Interviewer: The target is a DUF4625 domain-containing protein from Flavobacterium, possibly a single domain of it: MKRRMKNFIIILSMFFALNSCTVGSDSDREFILLPVEEVEMPPSYTVGNLSIIKIKYKRPTDCHIFNGFFTNYESSNIYNKVVAIRTVKLNNSNCLADESMFTVDYEFKPTEPGTYTFKFWLGPDANGTDQYETHEVEVL

The starting design is a 71-residue minibinder: ETLEVDARESEDFVFFRIRFKGEVNELALLKDEDSQRLSIDAPDGTYRVTITLLDKDDPSQYFDATLERIQ

Predicted structure:
């Protein structure tokens, strides 16, 4: 039966209800991933040298506080890096919208030479599909 | 220049406001995390601030903040 496809409108409504349920179940543990707005990649990379990748993002409110980078935890493939901004949202009724751009630095100190692929998360598109800004860099 | 760090806590988190060389940065840690770091771009270079929690029962009063120039 598919009449389940006709209930797609219900699924969209449940999206808001699911957000309400998850928010109400934890104390103040709410992790919010934010998309990368801009990336500045260094021009060259060398094994054993620290490279600073400058990442800019915007936060929905001044209650979204940076808590490090979200990255892929597939340690078996050091050549593929997925990067997003992880924040903690303060449980505060007085959060103000924030239009500012913030810079955070991603430290990259490779131990092996080769071609590394960075995928910086841009958030979902209109269909809910995750989008990425992809950069390939050569580490010598 | 002086590294100034203000801390406040909620039930599960500790929130830091870090001021250094005219830059203001904010960083959150889970109370059961050991440490977290943040890089600050200043006119004379890039610095790493590392926050280490020393007492999970009172982390806003008992933490360590270190500063290291990295570029």

How does it sit?

Designer: Every structure and outcome here is computed, and none is measured. The binder's third strand lies along a target strand, with binder Ala28 hydrogen-bonding backbone to backbone with target Phe66. Binder Phe13 and Phe15 cover a hydrophobic patch that includes target Ile65, Val88 and Leu90. The fourth strand meets the target's charged Lys54, Asp105 and Glu107.

Interviewer: What do Asn25Gln and Leu38Ile do, in the third and fourth strands?

Designer: This variant is predicted to bind better and becomes the working design. Asn25 has no stable contact, whereas the longer glutamine hydrogen-bonds to the backbone of target Thr103. Isoleucine keeps leucine's contact with target Phe66 and adds Val104. The binder shifts, and its Ser39 gains hydrogen bonds to target Asp105. Neither replacement can take the credit alone.

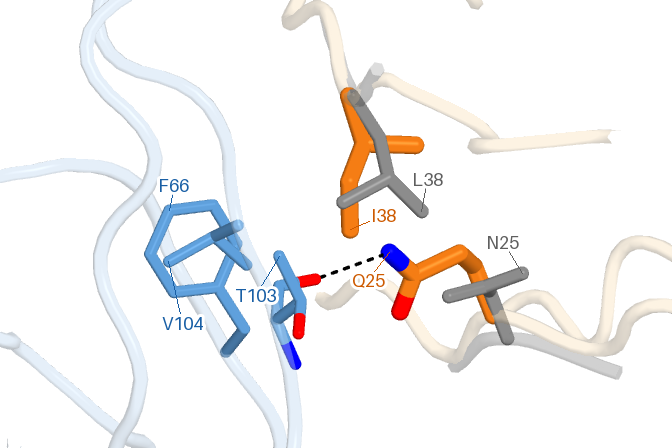
Leu38Ile and Asn25Gln near target Phe66, Thr103 and Val104, with the old binder overlaid on the new pose, old side chains gray, new ones orange and target residues blue. Here and below, any dashes link polar atoms that lie close in one sampled model; the discussion ignores those that don't recur across predictions.

Interviewer: And Leu27Val with Asp41Ser, in those same strands?

Designer: Predicted binding is worse, so both are dropped. Valine still touches target Phe66, while serine trades aspartate's salt bridge with target Lys54 for a hydrogen bond. The binder moves, and its Ile38 loses target Val104. Either replacement could be responsible.

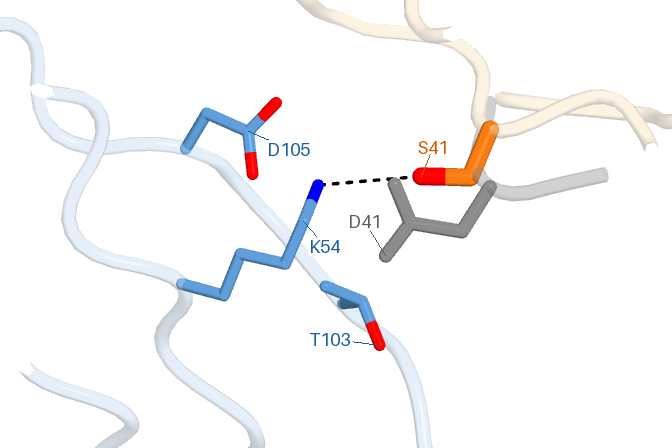
Asp41Ser beside target Lys54, Thr103 and Asp105.

Interviewer: What about Ser10Tyr, in a loop?

Designer: It is predicted to bind much better and is carried forward. In the working design, serine has no lasting partner. Tyrosine rests against target Asp28 and Leu90, and binder Phe13 also gains Leu90. The large ring plausibly extends the cover over the hydrophobic patch.

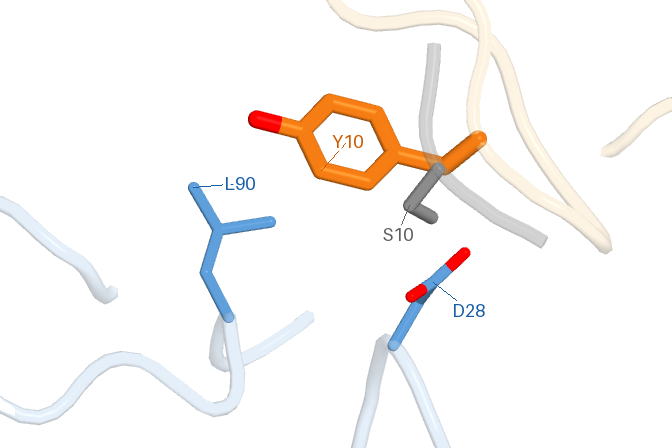
Ser10Tyr with target Asp28 and Leu90.

Interviewer: How does Ser39Tyr fare, in the fourth strand?

Designer: That variant is predicted to bind worse, so serine stays. Serine hydrogen-bonds to both the backbone and side chain of target Asp105. Tyrosine gives up those bonds to lie across target Ile52, Asp105 and Glu107, bonding to Glu107. A small, well-placed hydroxyl seems worth more here than broad contact.

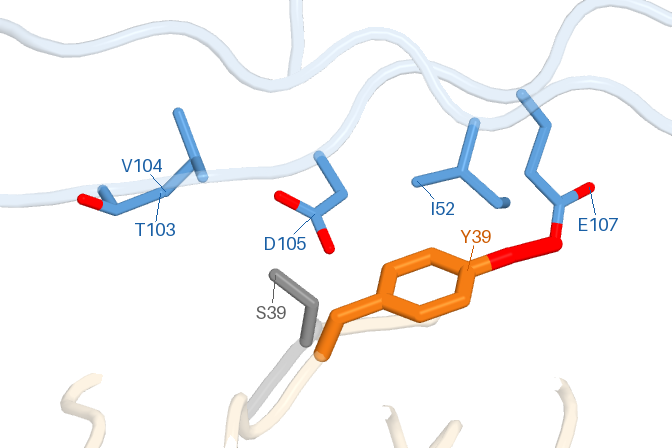
Ser39Tyr among target Ile52, Asp105 and Glu107.

Interviewer: Suppose Asp41Tyr comes with Thr46Trp, in the fifth strand?

Designer: Together they are predicted to bind much worse, and neither is kept. Both rings lean on target Lys54, replacing aspartate's salt bridge and threonine's hydrogen bond. Tyrosine bonds to target Asp105, but binder Ser39 loses its bond to that residue's backbone. Bulk may suit this charged surface poorly, though the two effects cannot be separated.

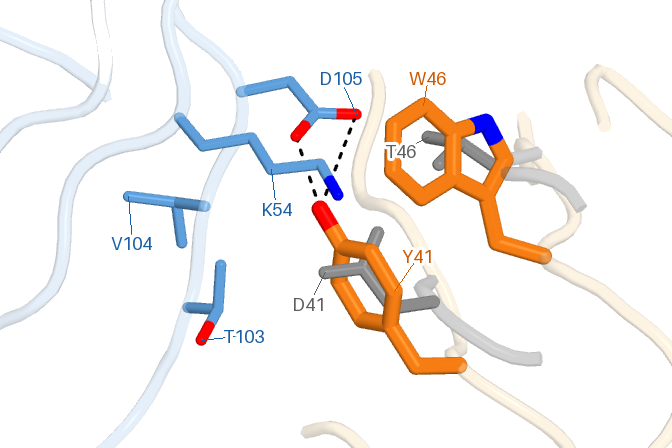
Asp41Tyr and Thr46Trp near target Lys54, Thr103 and Asp105.

Interviewer: What happens with Gln36Ser, in the fourth strand?

Designer: Predicted binding is essentially unchanged, and glutamine stays. The shorter serine loses a hydrogen bond to the backbone of target Asn67, which suggests that bond contributes little.

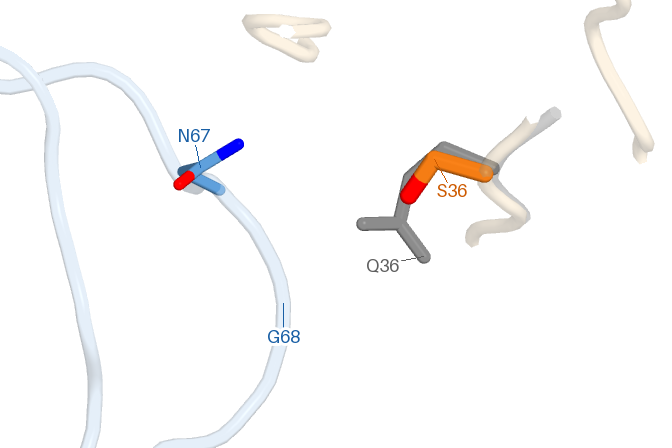
Gln36Ser beside target Asn67 and Gly68.

Interviewer: And Gln25Leu?

Designer: Leucine is predicted to bind much worse, so the working design keeps glutamine. A nonpolar side chain cannot make the bond to the backbone of target Thr103. Binder Ile38 also loses target Val104, and binder Ser39 its bond to the backbone of target Asp105. Glutamine's amide may hold this whole stretch in place.

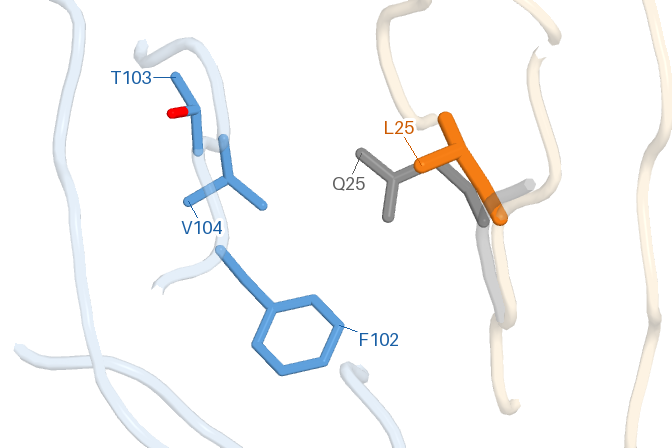
Gln25Leu with target Phe102, Thr103 and Val104.

Interviewer: What does Phe13Tyr do, in the second strand?

Designer: It is predicted to bind better and joins the working design. The ring keeps target Arg29, Val88 and Leu90 but leaves Asp28. Nearby, binder Tyr10 gains a hydrogen bond to target Asn92, and binder Phe15 reaches target Leu90. The added hydroxyl shows no bond of its own, so the benefit may be indirect.

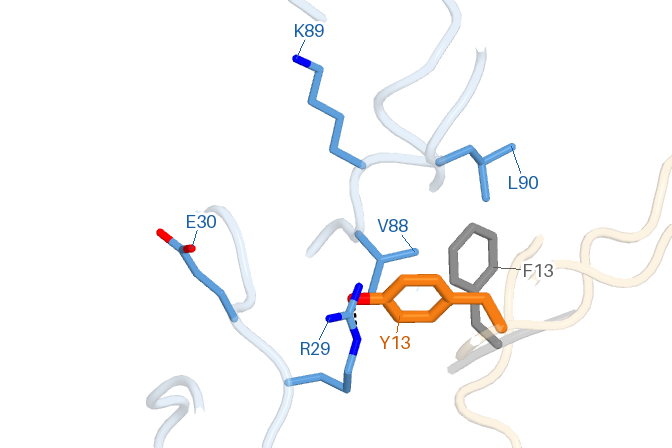
Phe13Tyr near target Arg29, Val88 and Leu90, with the old binder overlaid on the new pose.

Interviewer: How about the loop replacement Asp32Glu?

Designer: The variant is predicted to bind about as well, and is not adopted. In the working design, aspartate only grazes target Arg4, while glutamate forms a salt bridge with target Arg29. Competition from water may leave such a bridge with little net value.

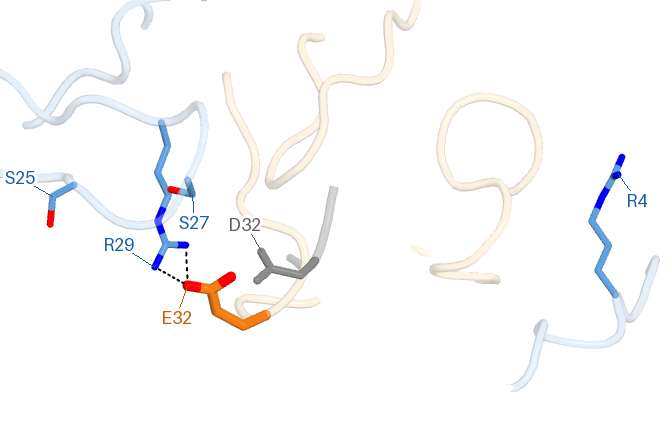
Asp32Glu with target Arg4, Ser25, Ser27 and Arg29.

Interviewer: And Arg37Ser, in the fourth strand?

Designer: Predicted binding holds level, and arginine remains. Serine gives up the salt bridge with target Glu107 and merely brushes target Phe66, so that bridge appears dispensable.

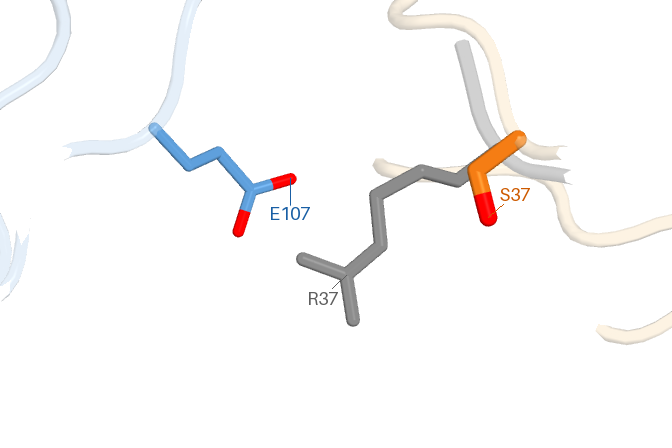
Arg37Ser with target Glu107.

Interviewer: What comes of Asp34Tyr with Leu54Phe, both in loops?

Designer: The pair is predicted to bind worse and is set aside. Aspartate rests against target Arg3, whereas tyrosine only skims Lys2. Phenylalanine loses leucine's faint contact with target Met1. Neither ring finds a firm seat, but these small changes do not clearly explain the result.

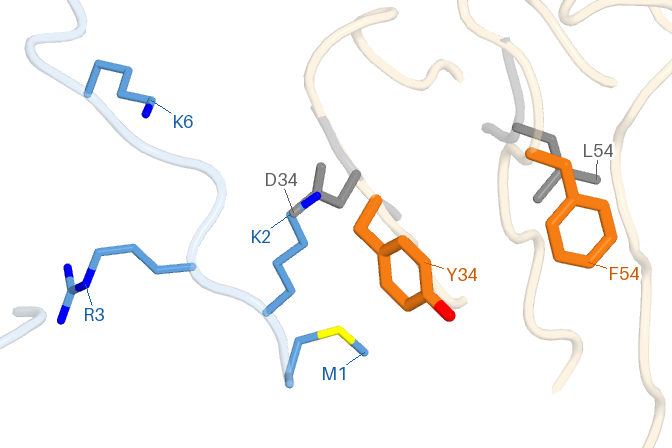
Asp34Tyr and Leu54Phe near target Met1, Lys2, Arg3 and Lys6.

Interviewer: What about Ala28Phe, in the third strand?

Designer: Predicted binding is much worse, so alanine stays. The backbone bonds to target Phe66 and Asn67 survive, as does contact with Ile65, and the ring adds Val88 and Leu90. However, binder Phe15 loses target Leu90, and binder Tyr10 loses target Asn92. The ring probably crowds a patch its neighbors already cover.

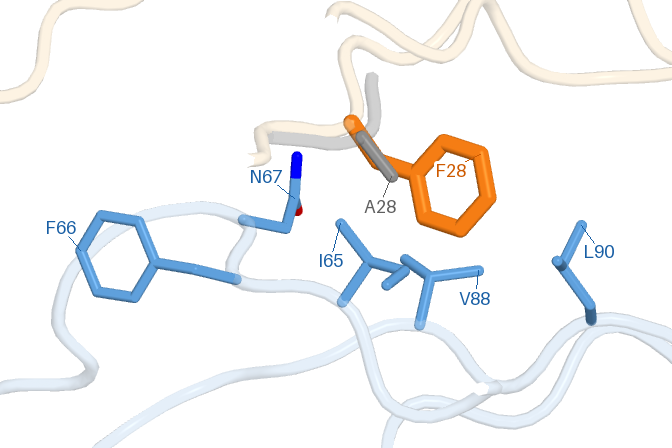
Ala28Phe among target Ile65, Phe66, Asn67, Val88 and Leu90.

Interviewer: How does Tyr13Trp compare?

Designer: It is predicted to bind similarly, and tyrosine is retained. Tryptophan touches the same target residues, Arg29, Val88 and Leu90. The binder shifts, its Tyr10 losing target Asn92 while its Ala28 gains target Val88. There seems to be room for a larger ring.

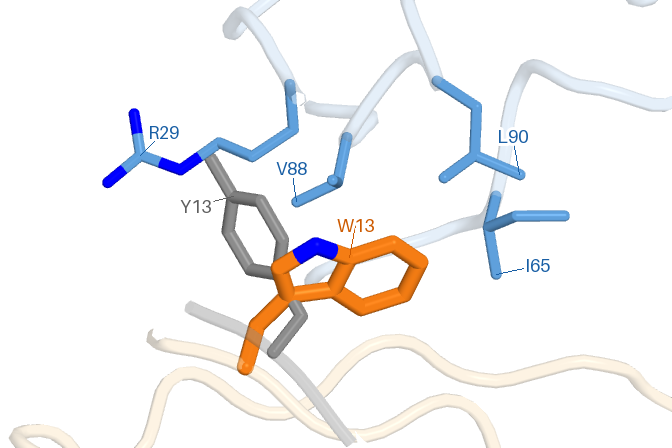
Tyr13Trp near target Arg29, Ile65, Val88 and Leu90, with the old binder overlaid on the new pose.

Interviewer: And Tyr13Arg?

Designer: Predicted binding is comparable, so the working design stands. Arginine loses target Leu90 but still lies against Arg29 and Val88, and it hydrogen-bonds to the backbones of target Arg29 and Lys89. Tyrosine, tryptophan and arginine all combine a large packing surface with a polar group, which may be what this position prefers.

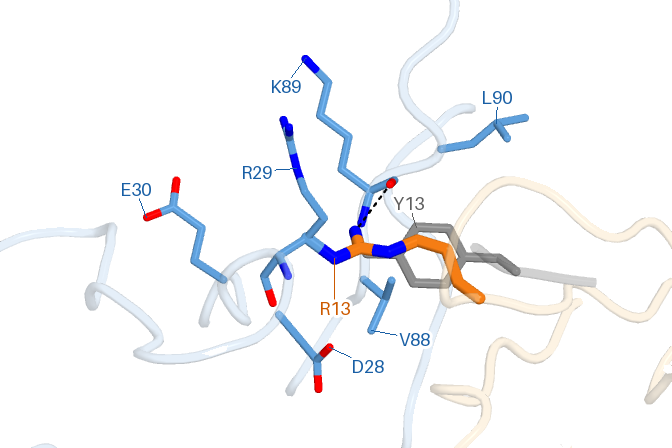
Tyr13Arg with target Arg29, Val88, Lys89 and Leu90.

Interviewer: What does Leu27Phe do?

Designer: This variant is predicted to bind worse, and leucine stays. Either side chain touches target Phe66, but with phenylalanine the binder shifts. Its fourth strand loses contact with target Val104 and bonds to the backbones of Asn67 and Asp105. Leucine's shape may help seat that neighboring strand.

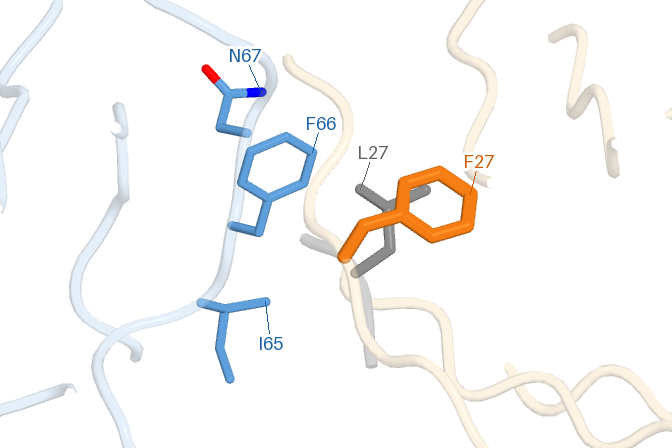
Leu27Phe beside target Ile65, Phe66 and Asn67.

Interviewer: And Leu27Arg with Arg48Lys, in the fifth strand?

Designer: They are predicted to bind much worse and are discarded. Lysine preserves the salt bridge with target Glu107, and the new arginine still meets target Phe66. Yet the binder moves, its Gln25 and Gln36 lose their bonds to the target backbone, and its Ile38 leaves Phe66. Charge at a hydrophobic contact is a plausible cause, although neither replacement is isolated.

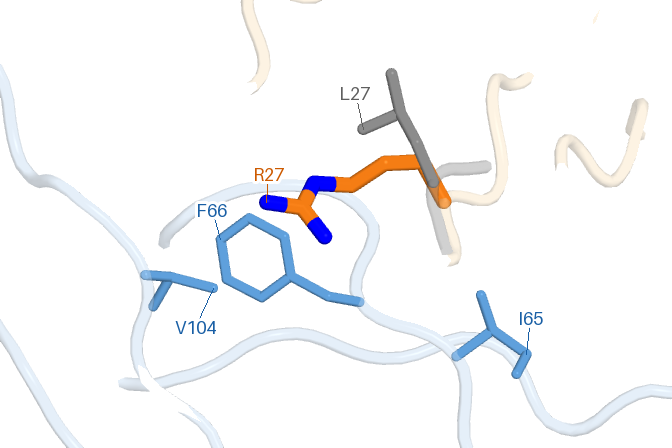
Leu27Arg near target Ile65, Phe66 and Val104, with the old binder overlaid on the new pose.

Interviewer: Which design comes out best overall?

Designer: The one carrying Ser10Tyr, Phe13Tyr, Asn25Gln and Leu38Ile. It is predicted to bind much better than the start, with a confidently modelled interface. Its sequence is: ETLEVDAREYEDYVFFRIRFKGEVQELALLKDEDSQRISIDAPDGTYRVTITLLDKDDPSQYFDATLERIQ

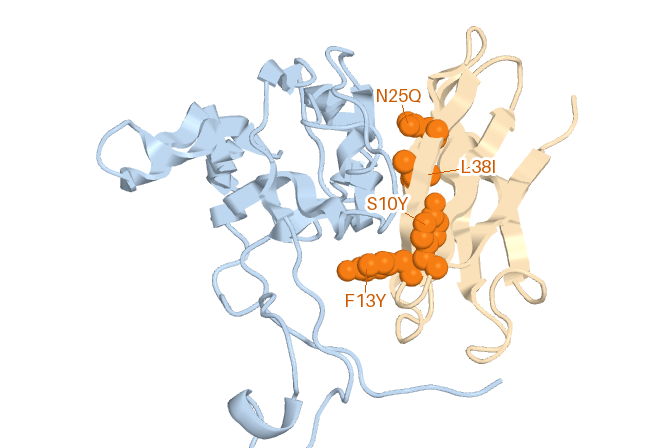
The whole final complex, with the target pale blue, the binder pale orange and side chains that differ from the start as orange spheres.

Interviewer: So what does this target want from a binder?

Designer: Around target Val88 and Leu90, the predictions favor tyrosine at binder position 10 and a large side chain with a polar group at 13, alongside Phe15. At target Phe66, they favor a small alanine at binder position 28, leucine at 27 and an aliphatic residue such as isoleucine at 38. Along target Thr103 to Asp105, they favor hydrogen bonds from binder Gln25 and Ser39.

Binder positions 32, 36 and 37 tolerate the replacements tried. The predictions argue against large rings at 27, 28 or 39 and against losing the amide at 25. Less certainly, since the evidence comes from paired replacements, they also disfavor charge at 27 and giving up the salt bridge between binder Asp41 and target Lys54.